Q: What is the target, and where does the binder sit?

A: It is a DUF2442 domain-containing protein from Pedobacter, possibly just one domain of it. The binder, a nanobody, sits across several strands and loops that mix hydrophobic and acidic side chains. Every structure, and the effect of every sequence change, is inferred by computation rather than measured.

Q: These are the sequences, numbered sequentially rather than by an antibody scheme.

Target: MGKIEEPWEPFDIQVLIEGKWERLLVIPDREEPKYELFDQQTSVGLVWPEKTAQGKVWCAEGLIAKALVDQAGEQIDQYYLNKPE

Starting nanobody: QVQLVESGGGVVQTGDSLMLSCTVSGHIFSKYNSGWFRQTPRKQREFVAAIIQEYDIPIYGNSVKGRFTVSRDNAKNMVYLRMNSLKPEDTAVYFCAVLRPSSTLLTSPERYAYWGQGTQVTVSS

The starting design is the first parent, meaning the best so far. What do S102D and T107A in CDR3 do?

A: Predicted affinity is much lower, and the model cannot place the variant reliably. In the parent, S102 hydrogen-bonds to target E31, while T107 hydrogen-bonds to target E36 and rests against F38. Aspartate may repel E31, and alanine lacks threonine's hydroxyl, so either could be responsible.

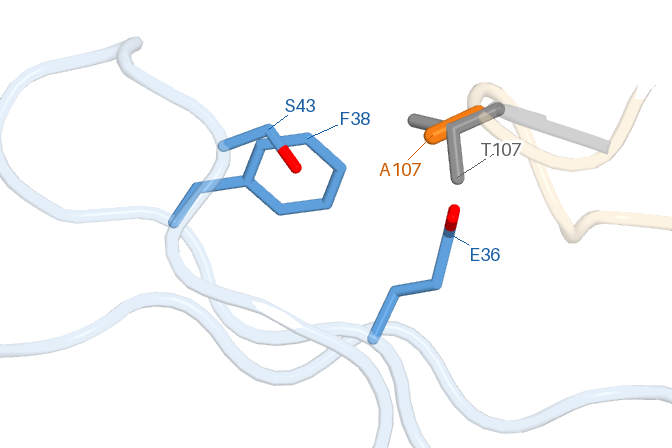
T107A near target E36, F38 and S43, with the old side chain gray, the new one orange and target residues blue. These views use one predicted model apiece and draw its polar contacts as dashes; only those that persist from model to model count as bonds in the text.

Q: What about S102L by itself?

A: It is predicted to be deleterious. Leucine cannot make serine's hydrogen bond to target E31 and only grazes R30 and E31. The binder also loses hydrogen bonds from S103 to target D29 and from P58 to target Q41.

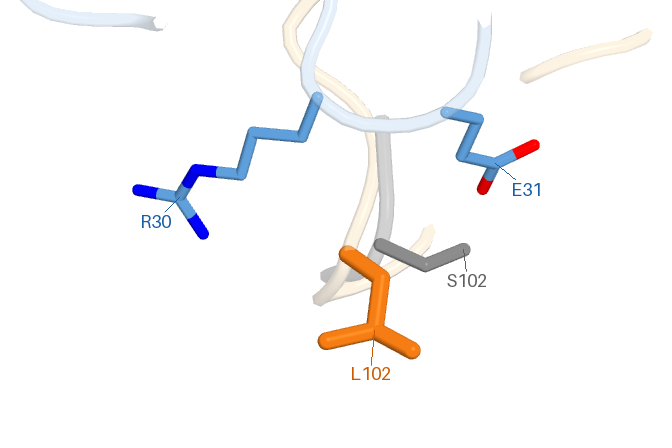
S102L beside target R30 and E31.

Q: And I52L in CDR2 with S103K in CDR3?

A: Predicted affinity is higher, making this the new parent. L52 lies against target I27, as isoleucine did. K103 exchanges serine's hydrogen bond to target D29 for a salt bridge with E31, which the binder's R100 and S102 no longer engage. A positive charge plausibly suits this acidic loop, though the trial does not separate the substitutions.

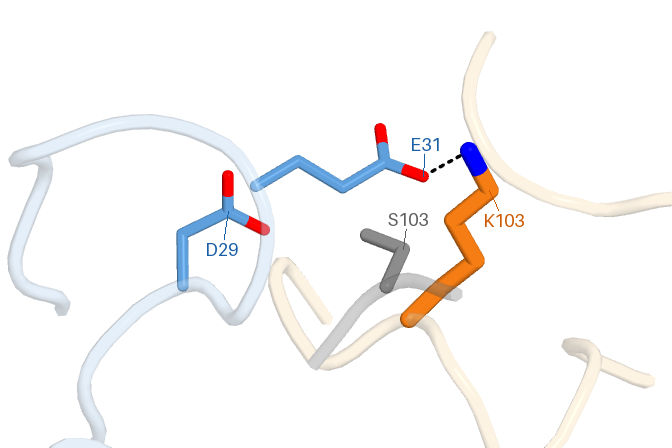
S103K with target D29 and E31.

Q: How do L52F and L105N fare?

A: The pair is predicted to be strongly deleterious. F52 touches target P10 as well as I27. In CDR3, N105 makes a backbone hydrogen bond to target E36 but gives up leucine's packing on D29 and E36. Binder T104 and Y60 also lose hydrogen bonds to the target backbone, suggesting wider disturbance.

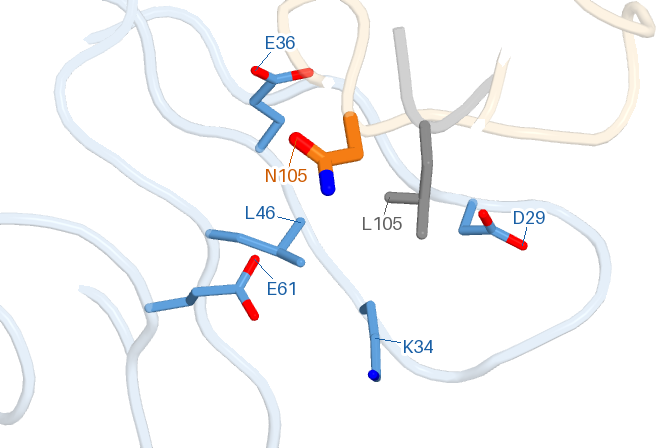
L105N amid target D29, K34, E36, L46 and E61.

Q: What happens with S102P and T107I?

A: Predicted affinity is lower. P102 leans more closely on target R30 than serine did. I107 keeps the packing on target E36 and F38 and the backbone hydrogen bond, but has no hydroxyl to offer E36. That loss, or proline's constraint on the loop, may explain the drop.

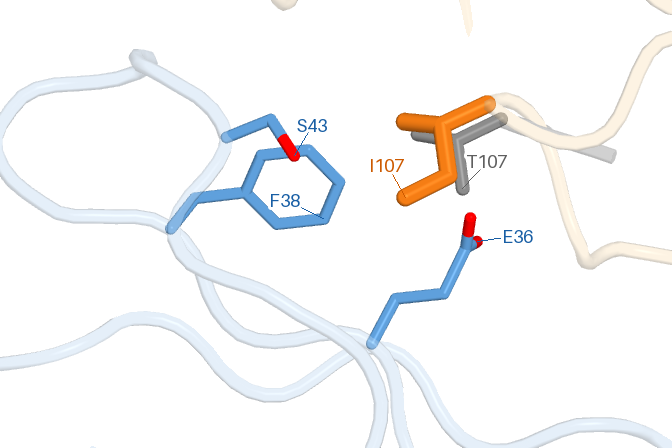
T107I next to target E36, F38 and S43.

Q: And P101D with L106K, both in CDR3?

A: They are predicted to be highly deleterious, leaving no dependable pose. The parent's P101 and L106 make backbone hydrogen bonds to target R30 and E36, respectively, and L106 also touches target I27. Putting aspartate near an acidic loop and lysine beside a hydrophobic residue could each be costly.

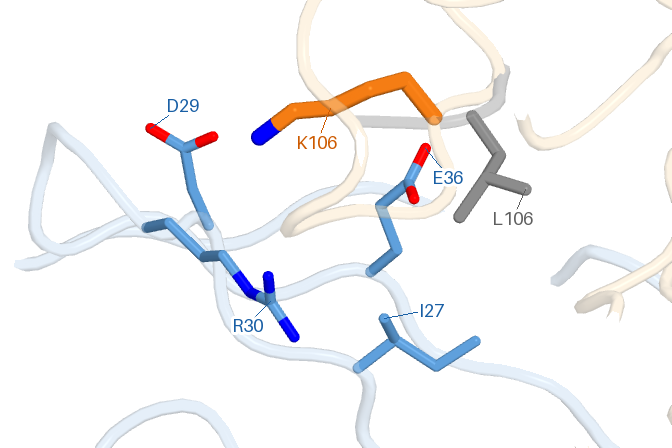
L106K, laid onto the parent's pose, with target I27, D29, R30 and E36.

Q: What do T104G and S108V do in that same loop?

A: They are predicted to be beneficial, and both carry forward. The contacts do not explain why. T104 hydrogen-bonded to the backbone of target P28 and R30, whereas glycine only brushes D29 and R30. Position 108 hardly reaches target E36 either way. Glycine might let the loop settle more comfortably.

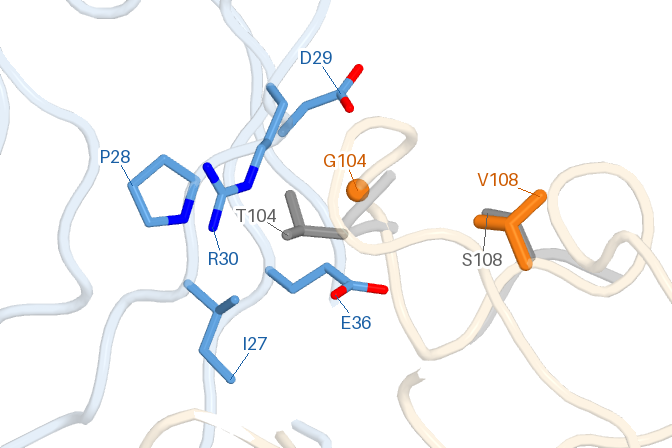
T104G and S108V with target I27, P28, D29, R30 and E36.

Q: What is the effect of Y55D in CDR2?

A: Predicted affinity is far lower. The tyrosine ring rests on target W8 and P10, while aspartate finds no lasting contact. A short, charged side chain probably cannot cover that nonpolar surface.

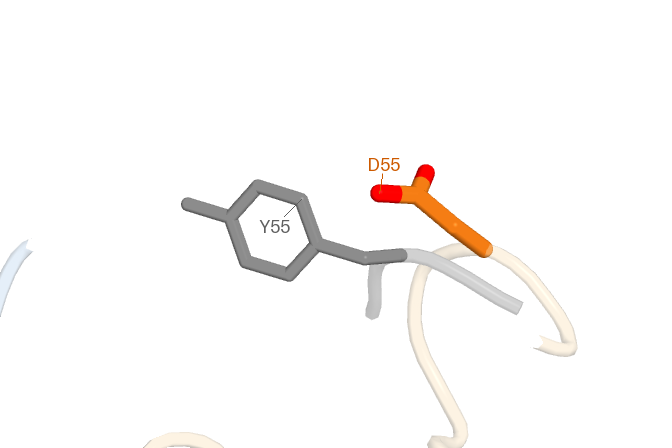
Y55D, with the parent laid onto the new pose and no target residue close enough to draw.

Q: And P101L?

A: Predicted affinity is higher, so it joins the parent. Leucine keeps proline's backbone hydrogen bond to target R30. Elsewhere, G104 gains a backbone hydrogen bond to target D29, and L52 packs against target I27. The benefit may come from freeing the loop of proline's rigid ring.

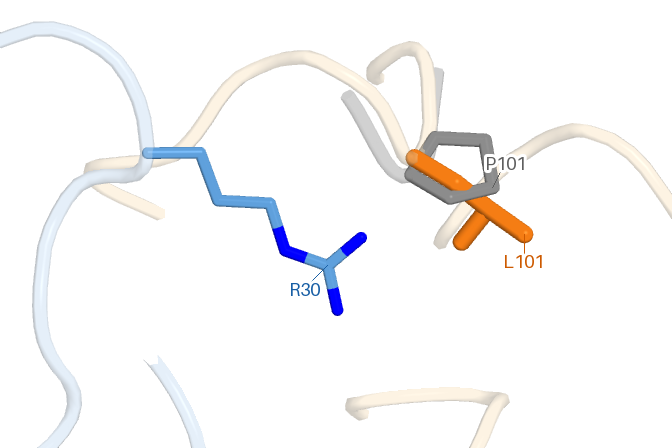
P101L beside target R30.

Q: What about K31G in CDR1?

A: It is predicted to be about neutral, and the parent keeps its lysine. Neither residue touches the target consistently.

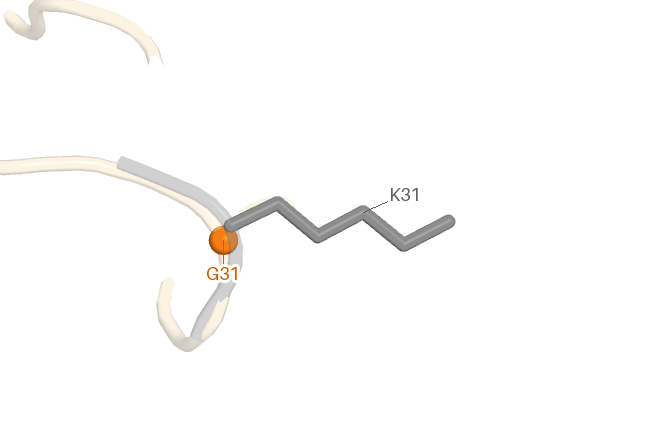
K31G, with no target residue near enough to draw.

Q: How do L52V and I59W in CDR2 turn out?

A: Predicted affinity is much lower, with no trustworthy pose. The parent's L52 sits on target P10 and I27, and its I59 on I27 and F38. Valine may fall short of this hydrophobic patch, or tryptophan may crowd it.

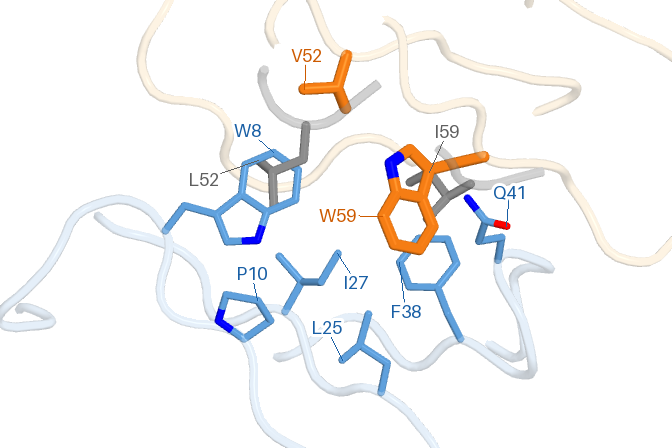
I59W and L52V with target W8, P10, L25, I27, F38 and Q41.

Q: And L101Q with G104A?

A: Together they are predicted to be strongly deleterious. Q101 loses the backbone hydrogen bond to target R30. A104 keeps its own to target D29 and adds packing there, but binder P58 loses its bond to target Q41. Even a methyl group might displace the loop, although glutamine could equally be the cause.

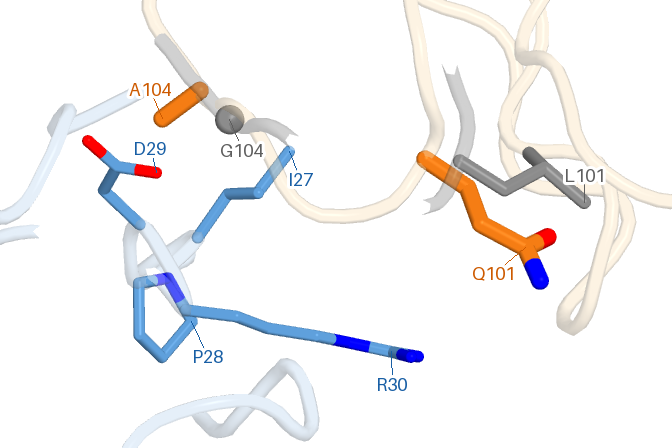
G104A and L101Q along target I27, P28, D29 and R30.

Q: What comes of L52N with Y55F?

A: Predicted affinity is far lower. F55 rests on target E9 and P10 just as tyrosine did, whereas N52 leaves P10 and I27. Binder I59 also parts from I27. The polar asparagine is the likelier cause, though it is not tried alone.

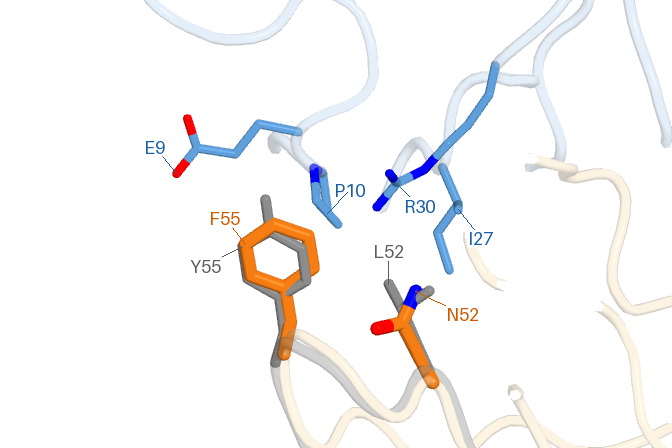
Y55F and L52N near target E9, P10, I27 and R30.

Q: And K103L with G104S?

A: This pair is predicted to be highly deleterious. L103 still touches target E31 but cannot form a salt bridge, and binder R111 loses its bridge to E31 too. S104 presses on target D29 without glycine's backbone hydrogen bond. Lost charge pairing and added bulk may both matter.

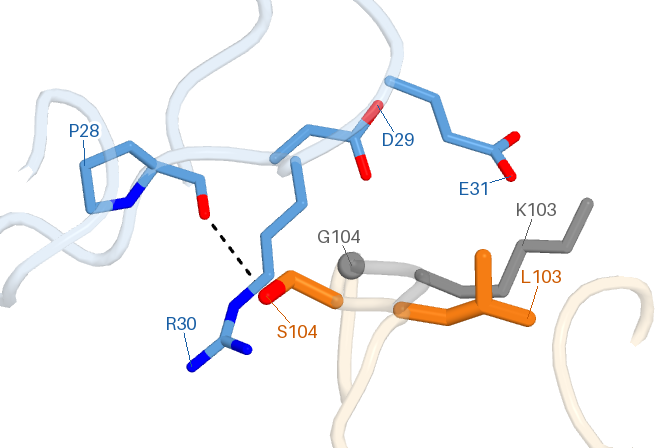
G104S and K103L along target P28, D29, R30 and E31.

Q: What does L105H do?

A: Predicted affinity is much lower. Leucine nestles among target D29, K34, E36 and L46, while histidine touches only K34 and L46. As with N105, binder Y60 loses its backbone bond to target S43. The pocket seems to prefer an aliphatic side chain, which can lie along the carbon stems of its charged residues.

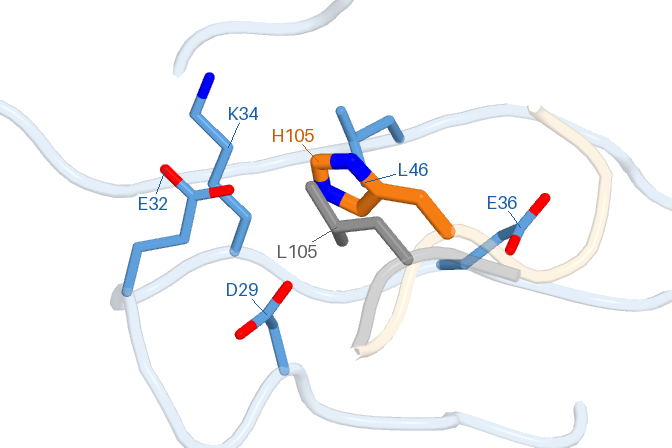
L105H among target D29, E32, K34, E36 and L46.

Q: How about I59F in CDR2 with R111K in CDR3?

A: The combination is predicted to be deleterious. F59 adds target L25 and Q41 to isoleucine's contacts, but binder L52 loses its packing and E54 its salt bridge with target R30. K111 pairs with target D29 and E31 but misses E32, which arginine's broader charged group reached. Either substitution could account for the decline.

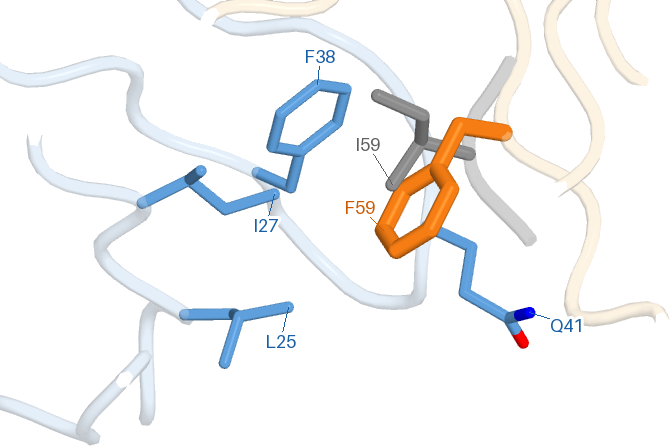
I59F with target L25, I27, F38 and Q41.

Q: Which design comes out best overall?

A: The one carrying I52L, P101L, S103K, T104G and S108V. Its predicted affinity is far higher than the starting design's, and its interface is modelled with confidence.

Final nanobody: QVQLVESGGGVVQTGDSLMLSCTVSGHIFSKYNSGWFRQTPRKQREFVAAILQEYDIPIYGNSVKGRFTVSRDNAKNMVYLRMNSLKPEDTAVYFCAVLRLSKGLLTVPERYAYWGQGTQVTVSS

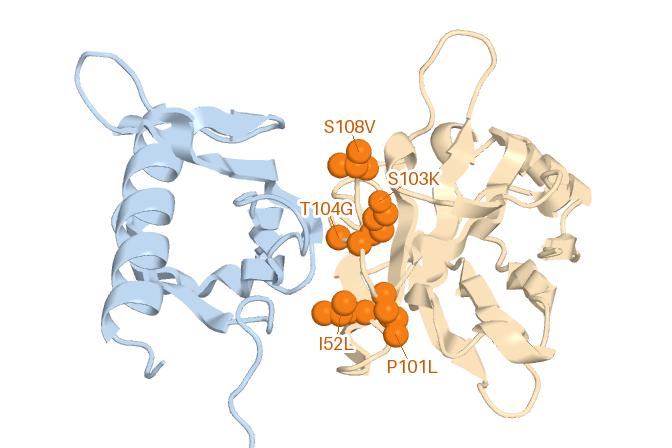
The final complex, with the target pale blue, the binder pale orange and side chains that differ from the start as orange spheres.

Q: What does this target want from a binder?

A: The predictions favor hydrophobic cover from CDR2: an aromatic ring at 55 over target P10, and medium aliphatic side chains at 52 and 59 against target P10, I27 and F38. Alongside, binder E54 pairs with target R30, and the Y60 backbone bonds to target Q41 and S43.

In CDR3, they favor K103 and R111 facing the target's acidic D29, E31 and E32, leucine at 105 reaching target L46, and T107 offering its hydroxyl to target E36. Binder L101, G104 and L106 supply backbone hydrogen bonds.

They disfavor aspartate at 55, histidine at 105 and leucine at 102. On the weaker evidence of paired substitutions, they also argue against acidic residues at 101 or 102, a polar residue at 52, aromatic bulk at 52 or 59, and anything larger than glycine at 104.